Interviewer: What chemical problem does this site pose?

Designer: The target, a bacterial DUF1214 domain-containing protein, presents strands and loops where aromatic and aliphatic side chains mingle with hydroxyls, amides and charges. A binder has to cover the greasy parts without burying polar groups unpaired. All structures and binding outcomes here are computed, with none measured.

Interviewer: The target sequence is: MNVVPEDNDGNTPYTLTIAEKVPVDGFTSITVYNSKGYLEKNSLDAYSINNVTAQKNQDGTVTIHFGGDPSNSNYLPITPGWNYIVRMYQPKKELLEGSWKFPDSKAVK

The starting binder, a nanobody, is: QVQLQESGGGLVQAGGSLRLSCAASGSIDIIDPMGWYRQAPGKQREFVAISDTAGGFVAGSVKGRFTISRDNAKNTVYLQMNSLEPEDTAVYYCNVFYRMRDYWGQGTQVTVSA

The two are predicted to dock like this:
């Protein structure tokens, strides 16, 4: 699932909060791409957050920070024209049938 | 263009091990994700394993027996297959994603005899 944020200028941070139980038996991964469709090198070597590596909130949800303060948990750098892809492996019926939908990211104003 | 070179397949007795390799060439950037799928005769291609830059995951049917790893400097993904069973017999395909496109290897045969 490719997502192009409305304000993807590289200077507007976004957050994405994912429920504790995504309807997959497997792996959920979120990867940031630059305007050319490849990984933009950065000093953090931070390109993806997945359900194995993500730091969880107290309620079991995961919040991913696209841009903004690099000290935030689950931080991914962004660049002008950025987008992200959500990859979900071994999806359950709810995801395949569309009765559950992946959450939207939100700009940080 | 990205070209994929798969290796490491072959014939092995049940309980044996194989290590598959897939080297990607023609790219100047990190390729991500990289993974493995398989197709047994008369069946649909099925997911085996995937690695993003942060870590890897294997399908439940091979958990505890297969391990995925990668070498980013060589743009190479590996599949370590232990405790092989006859049901693992299939053509194994490397898959990579680069510049918004999926690339597939030619496949390597893995045959597990009883």
């Amino acid at each position: 699932m490719n997502v192009v944020p409305e304000d993807n200028d590289g200077n507007t941070p976004y957050t994405l909060t994912i429920a504790e139980k995504v309807p997959v038996d497997g792996f959920t991964s979120i990867t940031v791409y630059n305007s050319k469709g490849y990984l933009e090198k950065n000093s953090l070597d931070a390109y993806s957050i997945n359900n194995v590596t993500a730091q969880k909130n107290q309620d079991g949800t995961v919040t991913i920070h696209f841009g903004g303060d690099p000290s935030n948990s689950n931080y991914l750098p962004i660049t002008p024209g950025w987008n992200y892809i959500v990859r979900m492996y071994q999806p359950k019926k709810e995801l395949l049938e569309g009765s559950w939908k992946f959450p939207d990211s939100k700009a940080v104003k | 263009q990205v070209q994929l070179q798969e290796s490491g397949g072959g014939l092995v007795q049940a309980g044996g091990s194989l290590r598959l390799s897939c080297a990607a060439s023609g790219s100047i950037d990190i390729i991500d994700p990289m993974g493995w799928y398989r197709q047994a005769p008369g069946k649909q291609r099925e997911f085996v394993a995937i690695s993003d830059t942060a870590g890897g995951f294997v399908a439940g049917s091979v958990k505890g027996r297969f391990t995925i790893s990668r070498d980013n400097a060589k743009n190479t993904v590996y599949l370590q297959m232990n405790s092989l069973e006859p049901e693992d017999t299939a053509v194994y395909y490397c898959n990579v994603f680069y510049r918004m496109r999926d690339y597939w290897g030619q496949g390597t045969q893995v045959t597990v005899s009883a």

Both are numbered sequentially, without an antibody numbering scheme, and substitutions always refer to the binder. With this nanobody as the working design, what does F57Y/R99Y do?

Designer: Predicted binding is essentially unchanged. In CDR2, Y57 still lies against target G26 and F27 and adds a hydrogen bond to the backbone of D25. In CDR3, Y99 meets target Y38 as arginine did, joined by binder Y98. The additions bring no net benefit, and the starting design stays.

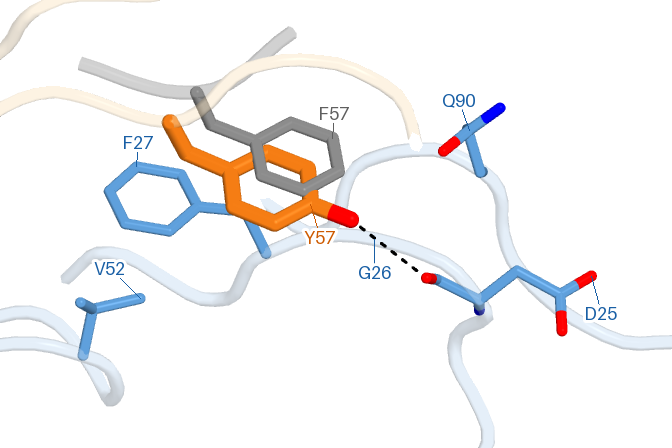
F57Y near target D25, G26 and F27, with the old side chain gray, the new one orange and target residues blue. Throughout, dashed lines are the polar contacts of just the one model drawn; the discussion ignores those that don't recur across predictions.

Interviewer: What about D29T/A54V?

Designer: It is a poorer predicted binder. In CDR1, T29 loses aspartate's contact with target Y38, while V54 in CDR2 only grazes the surface, as alanine did. Binder I31 replaces I30 against target L39 and Y47, suggesting an unhelpful shift of CDR1.

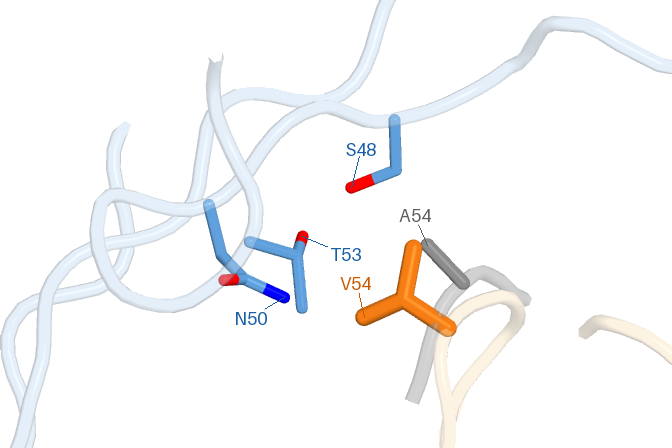
A54V near target S48, N50 and T53.

Interviewer: And D32V/D52R?

Designer: A large predicted loss, with no reliable bound arrangement. In the working design, D32 in CDR1 touches target L39, while D52 in CDR2 contacts target F27 and hydrogen-bonds to S29 and N50. Removing both carboxylates and adding a bulky cation may disrupt that fit.

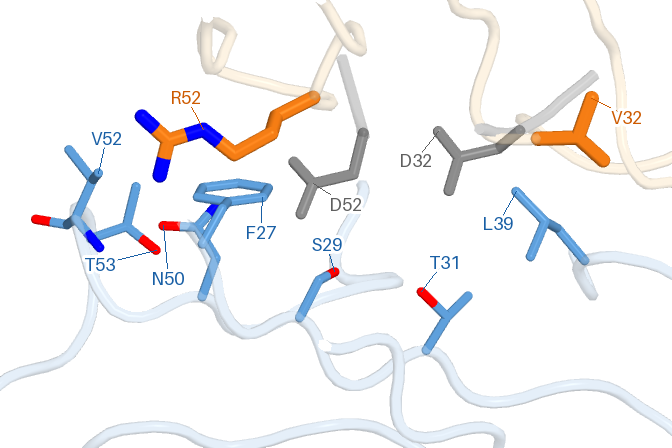
D32V/D52R laid onto the earlier design's pose, near target S29, L39 and N50.

Interviewer: How does G56S/F97Y fare?

Designer: It comes out level in the prediction. Position 56 in CDR2 makes no lasting contact either way, and Y97 in CDR3 keeps phenylalanine's target partners, Y33, I85 and R87. Binder R99 gains a backbone hydrogen bond to target G37, but D52 loses its bond to target S29, perhaps offsetting it.

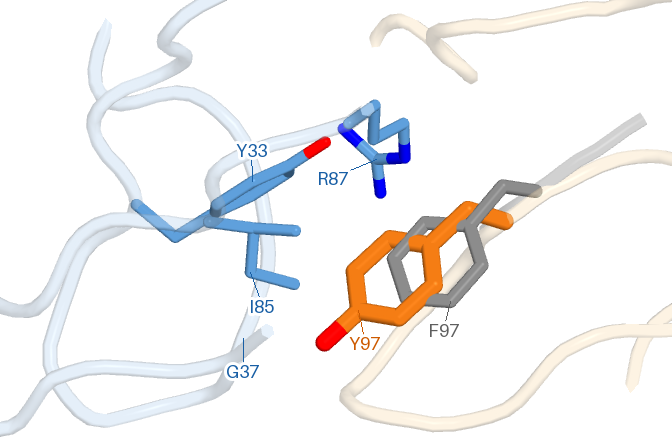
F97Y near target Y33, I85 and R87.

Interviewer: What happens with I30S/I50V/F97E?

Designer: The predicted effect is neutral. S30 keeps target L39 but lets go of Y47, and V50 in CDR2 still reaches target F27 and Y89. E97 trades aromatic packing for a salt bridge with target R87, which may compensate for the lost hydrophobic contact.

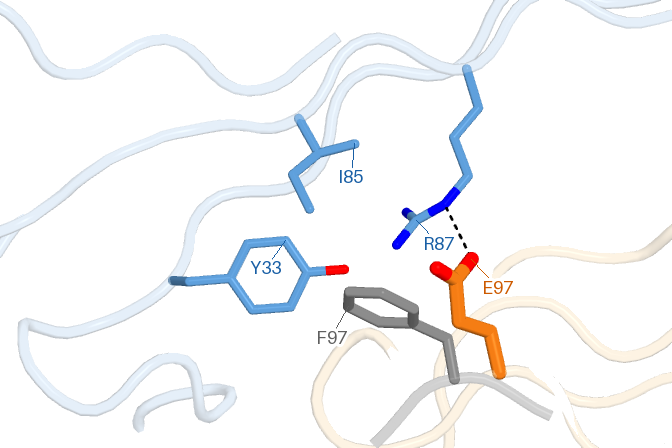
F97E near target Y33, I85 and R87.

Interviewer: And D52L/A54S?

Designer: There is no clear predicted change. L52 retains target F27, but its side chain cannot hydrogen-bond to S29 or N50. The new S54 hydroxyl bonds to target N50, possibly taking over part of aspartate's job.

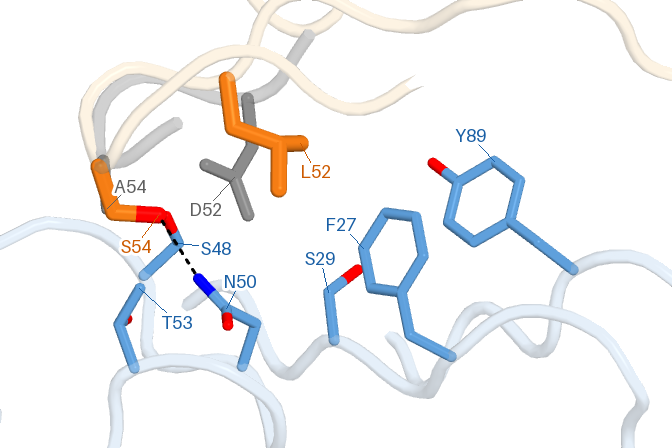
D52L/A54S near target F27, S29 and N50.

Interviewer: What does D32E/D52N/F57L give?

Designer: About the same predicted binding. E32 keeps target L39, hydrogen-bonds to S48 and uses its backbone to bond to Y33. N52 gives up aspartate's contacts and rests against target S48, while L57 moves from target G26 toward N50 and V52, keeping F27. The gains and losses appear to balance.

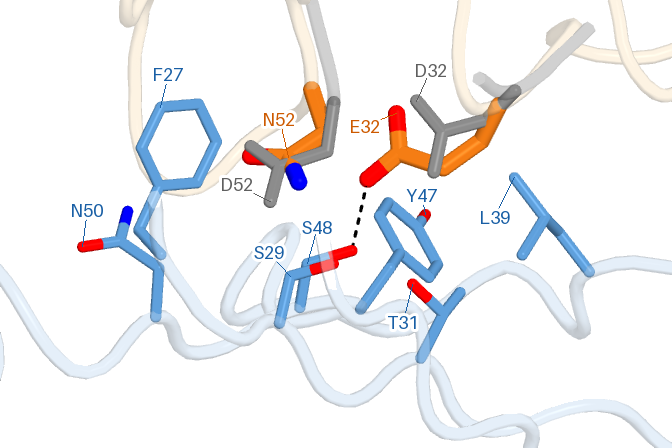
D32E/D52N near target S29, L39, S48 and N50.

Interviewer: How about I50F/G56R?

Designer: That variant comes out behind in the prediction. F50 meets the same target rings as isoleucine, F27 and Y89, and R56 finds no steady partner. Binder I30 loses target Y47, and D52 its bond to target S29, so the added bulk may disturb the seating.

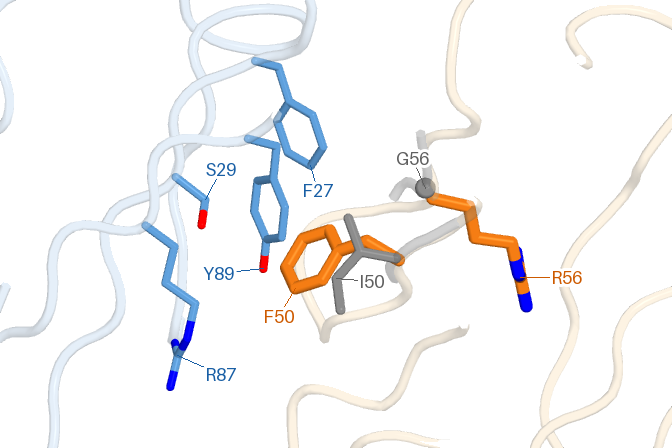
I50F/G56R near target F27, S29 and Y89.

Interviewer: And D32L/I50L/F97Y?

Designer: It is a much poorer predicted binder, and its placement is uncertain. The original residues touch target L39, the F27 and Y89 pair, and the patch around I85, respectively. Since Y97 is tolerated in another variant, suspicion falls on the lost charge at 32 or the altered branching at 50.

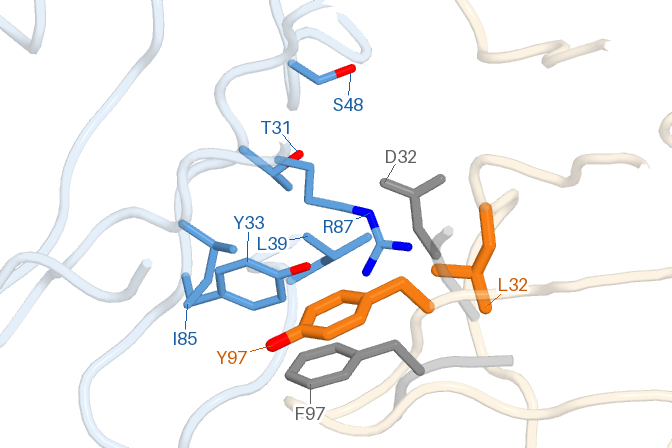
D32L/F97Y near target Y33, L39, I85 and R87.

Interviewer: What comes of D32F/D52E/R99Y?

Designer: A predicted loss. F32 drops the contact with target L39, and binder D29 and P33 lose target Y38 and R87. Y99 stays against target Y38, and the longer E52 hydrogen-bonds to target S29 and Y89. The lost contacts cluster in CDR1, which points tentatively to F32.

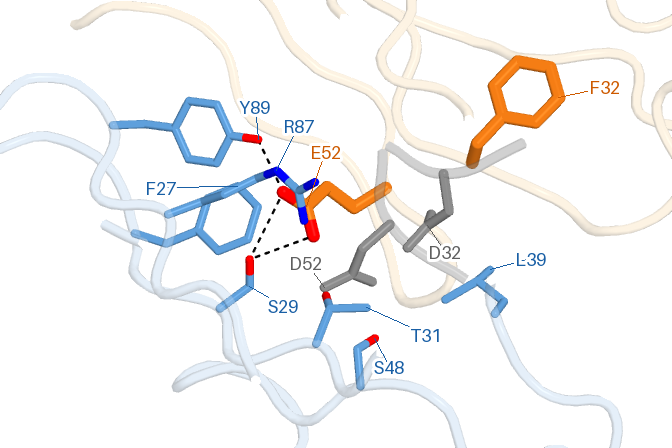
D32F/D52E near target S29, L39 and Y89.

Interviewer: And D32V/D52K?

Designer: The predicted effect is strongly negative, with no trustworthy complex. Lysine, like arginine, cannot accept hydrogen bonds from target S29 and N50 as aspartate can. Both cationic variants also carry V32 in place of the aspartate beside target L39, so the positive charge cannot be singled out.

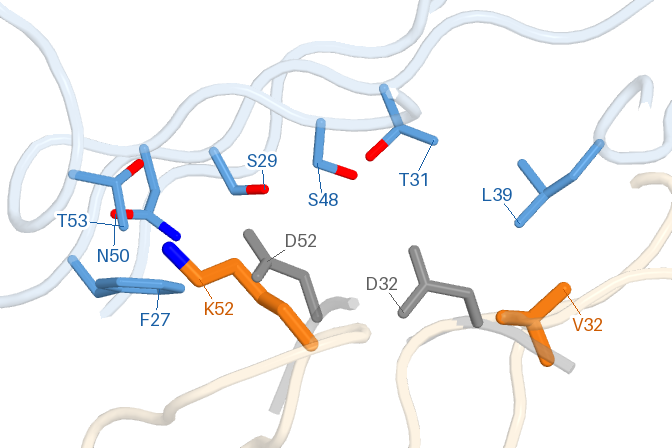
D32V/D52K laid onto the earlier design's pose, near target S29, L39 and N50.

Interviewer: What about I30L/D32T/F97Y?

Designer: It falls behind in the prediction. All three positions keep their target partners: L39 and Y47 for L30, L39 for T32, and Y33, I85 and R87 for Y97. Binder D29 loses target Y38 and D52 its bond to target S29, but the contacts explain little beyond that.

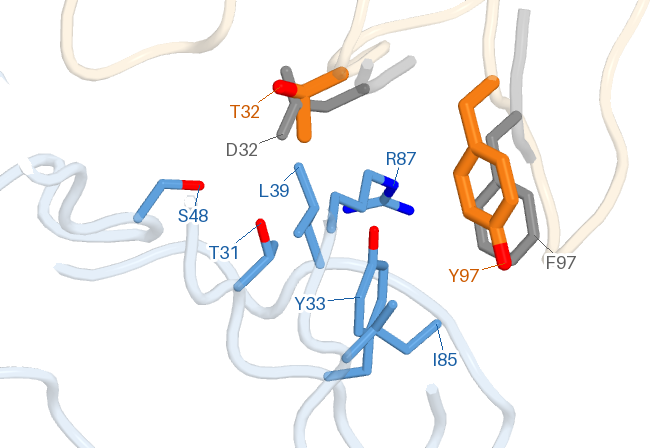
D32T/F97Y near target Y33, L39, I85 and R87.

Interviewer: How does D29M/T53M/F97M do?

Designer: It is a poorer predicted binder, without a dependable pose. Flexible methionines replace side chains that meet target Y38, Y47 and the patch around I85, one in each CDR. Hydrophobicity alone may not replace their shapes, though no new contacts are available to test that.

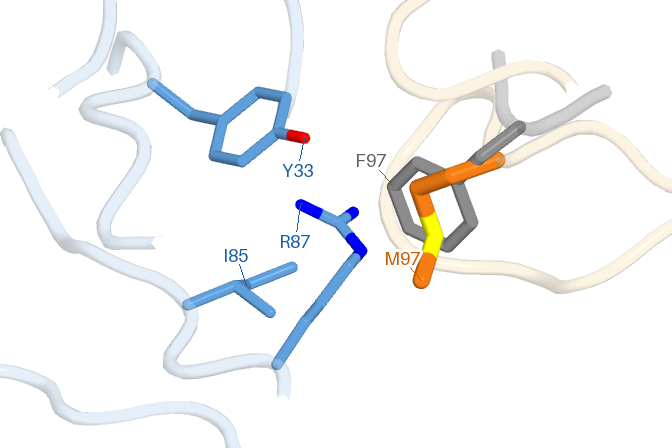
F97M near target Y33, I85 and R87.

Interviewer: And D32N/F97L?

Designer: A large predicted loss, again with no convincing placement. N32 keeps roughly the shape of the aspartate beside target L39 but removes its charge. L97 offers target R87 neither a ring nor a carboxylate. Either could be responsible.

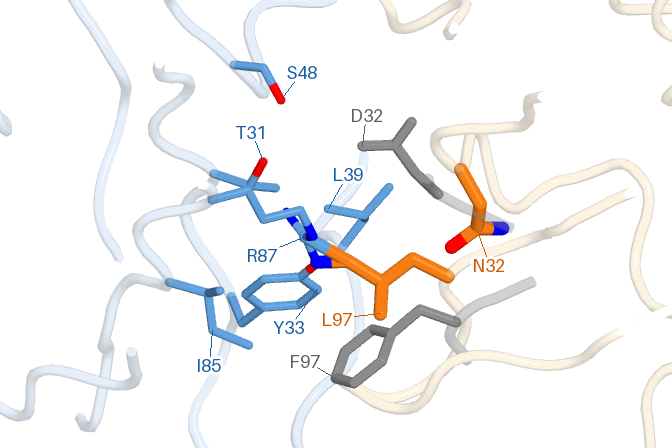
D32N/F97L near target L39, I85 and R87.

Interviewer: What does D52E/G56S/R101Q do?

Designer: It is a better predicted binder and becomes the working design, carrying all three substitutions forward. E52 keeps target F27 and S29 and hydrogen-bonds to Y89 instead of N50. S56 brushes target F27, position 101 in CDR3 still has no steady contact, and binder Y98 gains target Y38. Glutamate's reach plausibly helps here, with D32 intact, but its share is not isolated.

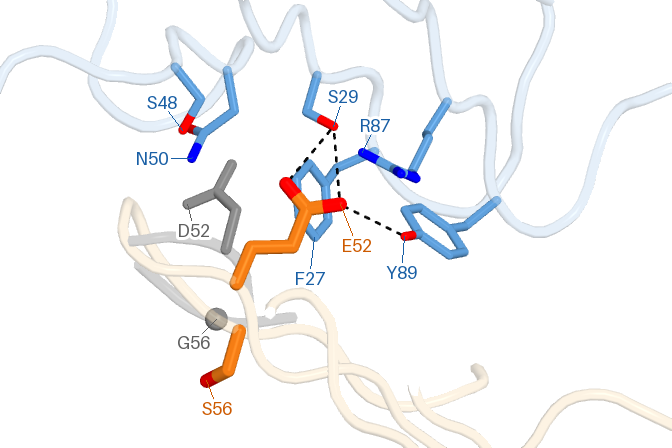
D52E/G56S near target F27, S29, N50 and Y89.

Interviewer: From there, what about D29S/E52L/M100L?

Designer: The predicted effect is negative. S29 in the binder still touches target Y38, but L52 forfeits the hydrogen bonds to target S29 and Y89. In CDR3, L100 keeps target Y33 and G37 without reaching I85. Binder T53 also loses a bond to target S48. Thinner polar and hydrophobic contact may both contribute.

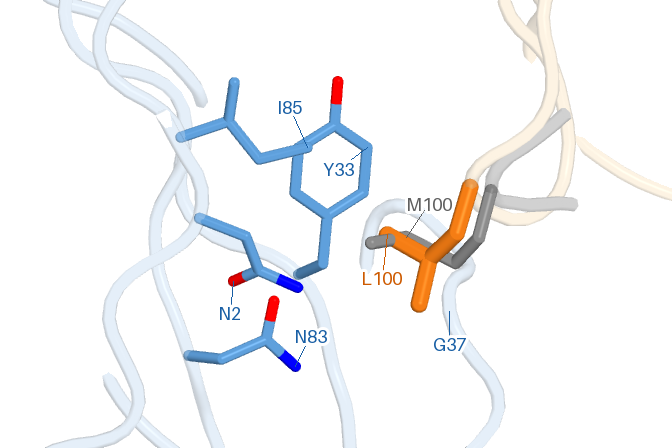
M100L near target Y33, G37 and I85.

Interviewer: And T53I/R99G?

Designer: A predicted gain, so both substitutions join the working design. I53 exchanges threonine's hydrogen bond to target S48 for packing against Y47, and binder E52 picks up target S48 while releasing Y89. G99 gives up arginine's packing and hydrogen bond with target Y38, and binder D29 loses that ring too. Covering target Y47 while keeping S48 paired may outweigh those losses, or glycine may relax CDR3.

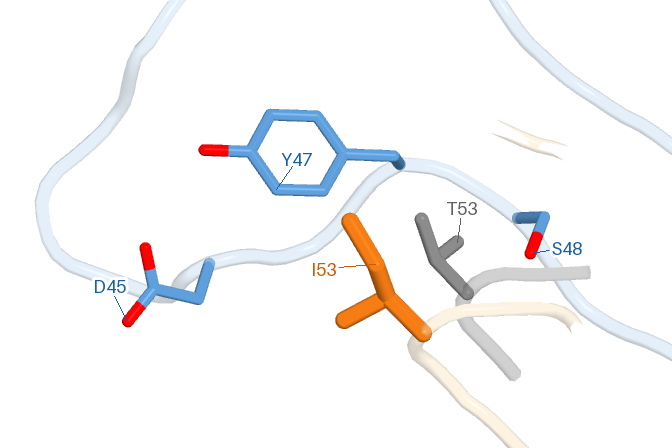
T53I near target D45, Y47 and S48.

Interviewer: What happens with P33M/Y98N?

Designer: It comes out far behind in the prediction, with no credible pose. P33 in CDR1 ordinarily rests against target R87, and Y98 against target Y38. Losing proline's backbone restraint, the aromatic contact or both could unsettle the interface.

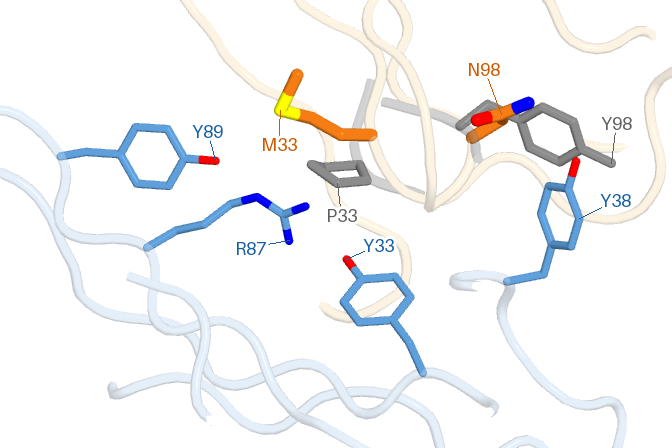
P33M/Y98N near target Y38 and R87.

Interviewer: And I31M/E52L?

Designer: It is a poorer predicted binder. M31 loses isoleucine's light touch on target L39. L52 lies against target F27 and N50 but sacrifices glutamate's hydrogen bonds to S29, S48 and N50. That probably costs more than a new backbone bond from binder D32 to target Y33 returns.

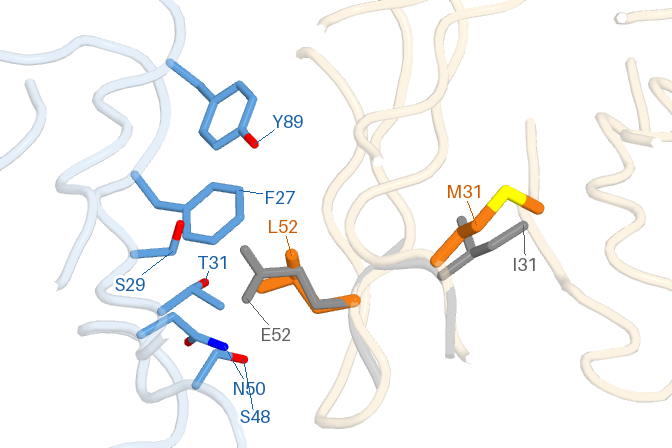
I31M/E52L near target F27, S29, S48 and N50.

Interviewer: Which design is best overall?

Designer: The one carrying D52E/T53I/G56S/R99G/R101Q. It is a much better predicted binder than the start, with a confidently modelled interface.

Its sequence is: QVQLQESGGGLVQAGGSLRLSCAASGSIDIIDPMGWYRQAPGKQREFVAISEIAGSFVAGSVKGRFTISRDNAKNTVYLQMNSLEPEDTAVYYCNVFYGMQDYWGQGTQVTVSA

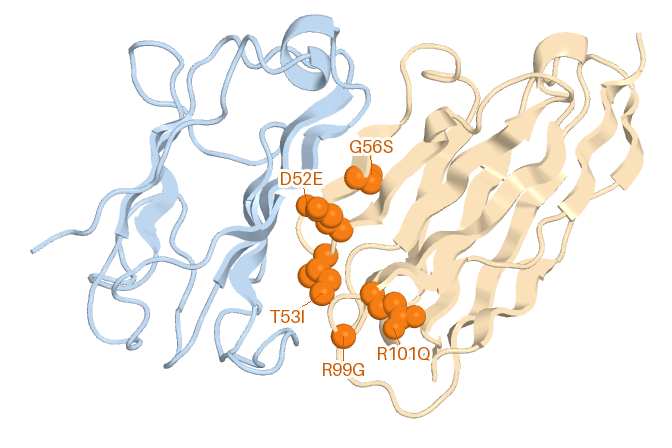
The final complex, with the target pale blue, the binder pale orange and side chains that differ from the start as orange spheres.

Interviewer: What does this target want from a binder?

Designer: The predictions favor hydrophobic packing around a well-paired carboxylate. Binder E52 hydrogen-bonds to target S29, S48 and N50. Aliphatic I30 and I53 cover target Y47, with I30 also reaching L39 and K41. Binder I50, F57 and framework F47 together cover target F27 and Y89, and P33 meets target R87. In CDR3, F97 and M100 cover target Y33 and I85, while Y98 meets target Y38. Position 99 can do without a side chain.

They also favor an acid at binder position 32, perhaps for loop shape, since every uncharged replacement appears in a predicted loss. At 97, an aromatic ring or a glutamate pairing with target R87 is tolerated, whereas leucine and methionine appear only in losses. The predictions argue against cations at 52, leucine there without a compensating polar partner, a bulky ring at 50, and replacing P33 and Y98 together. Because every variant combines substitutions, each preference remains an inference.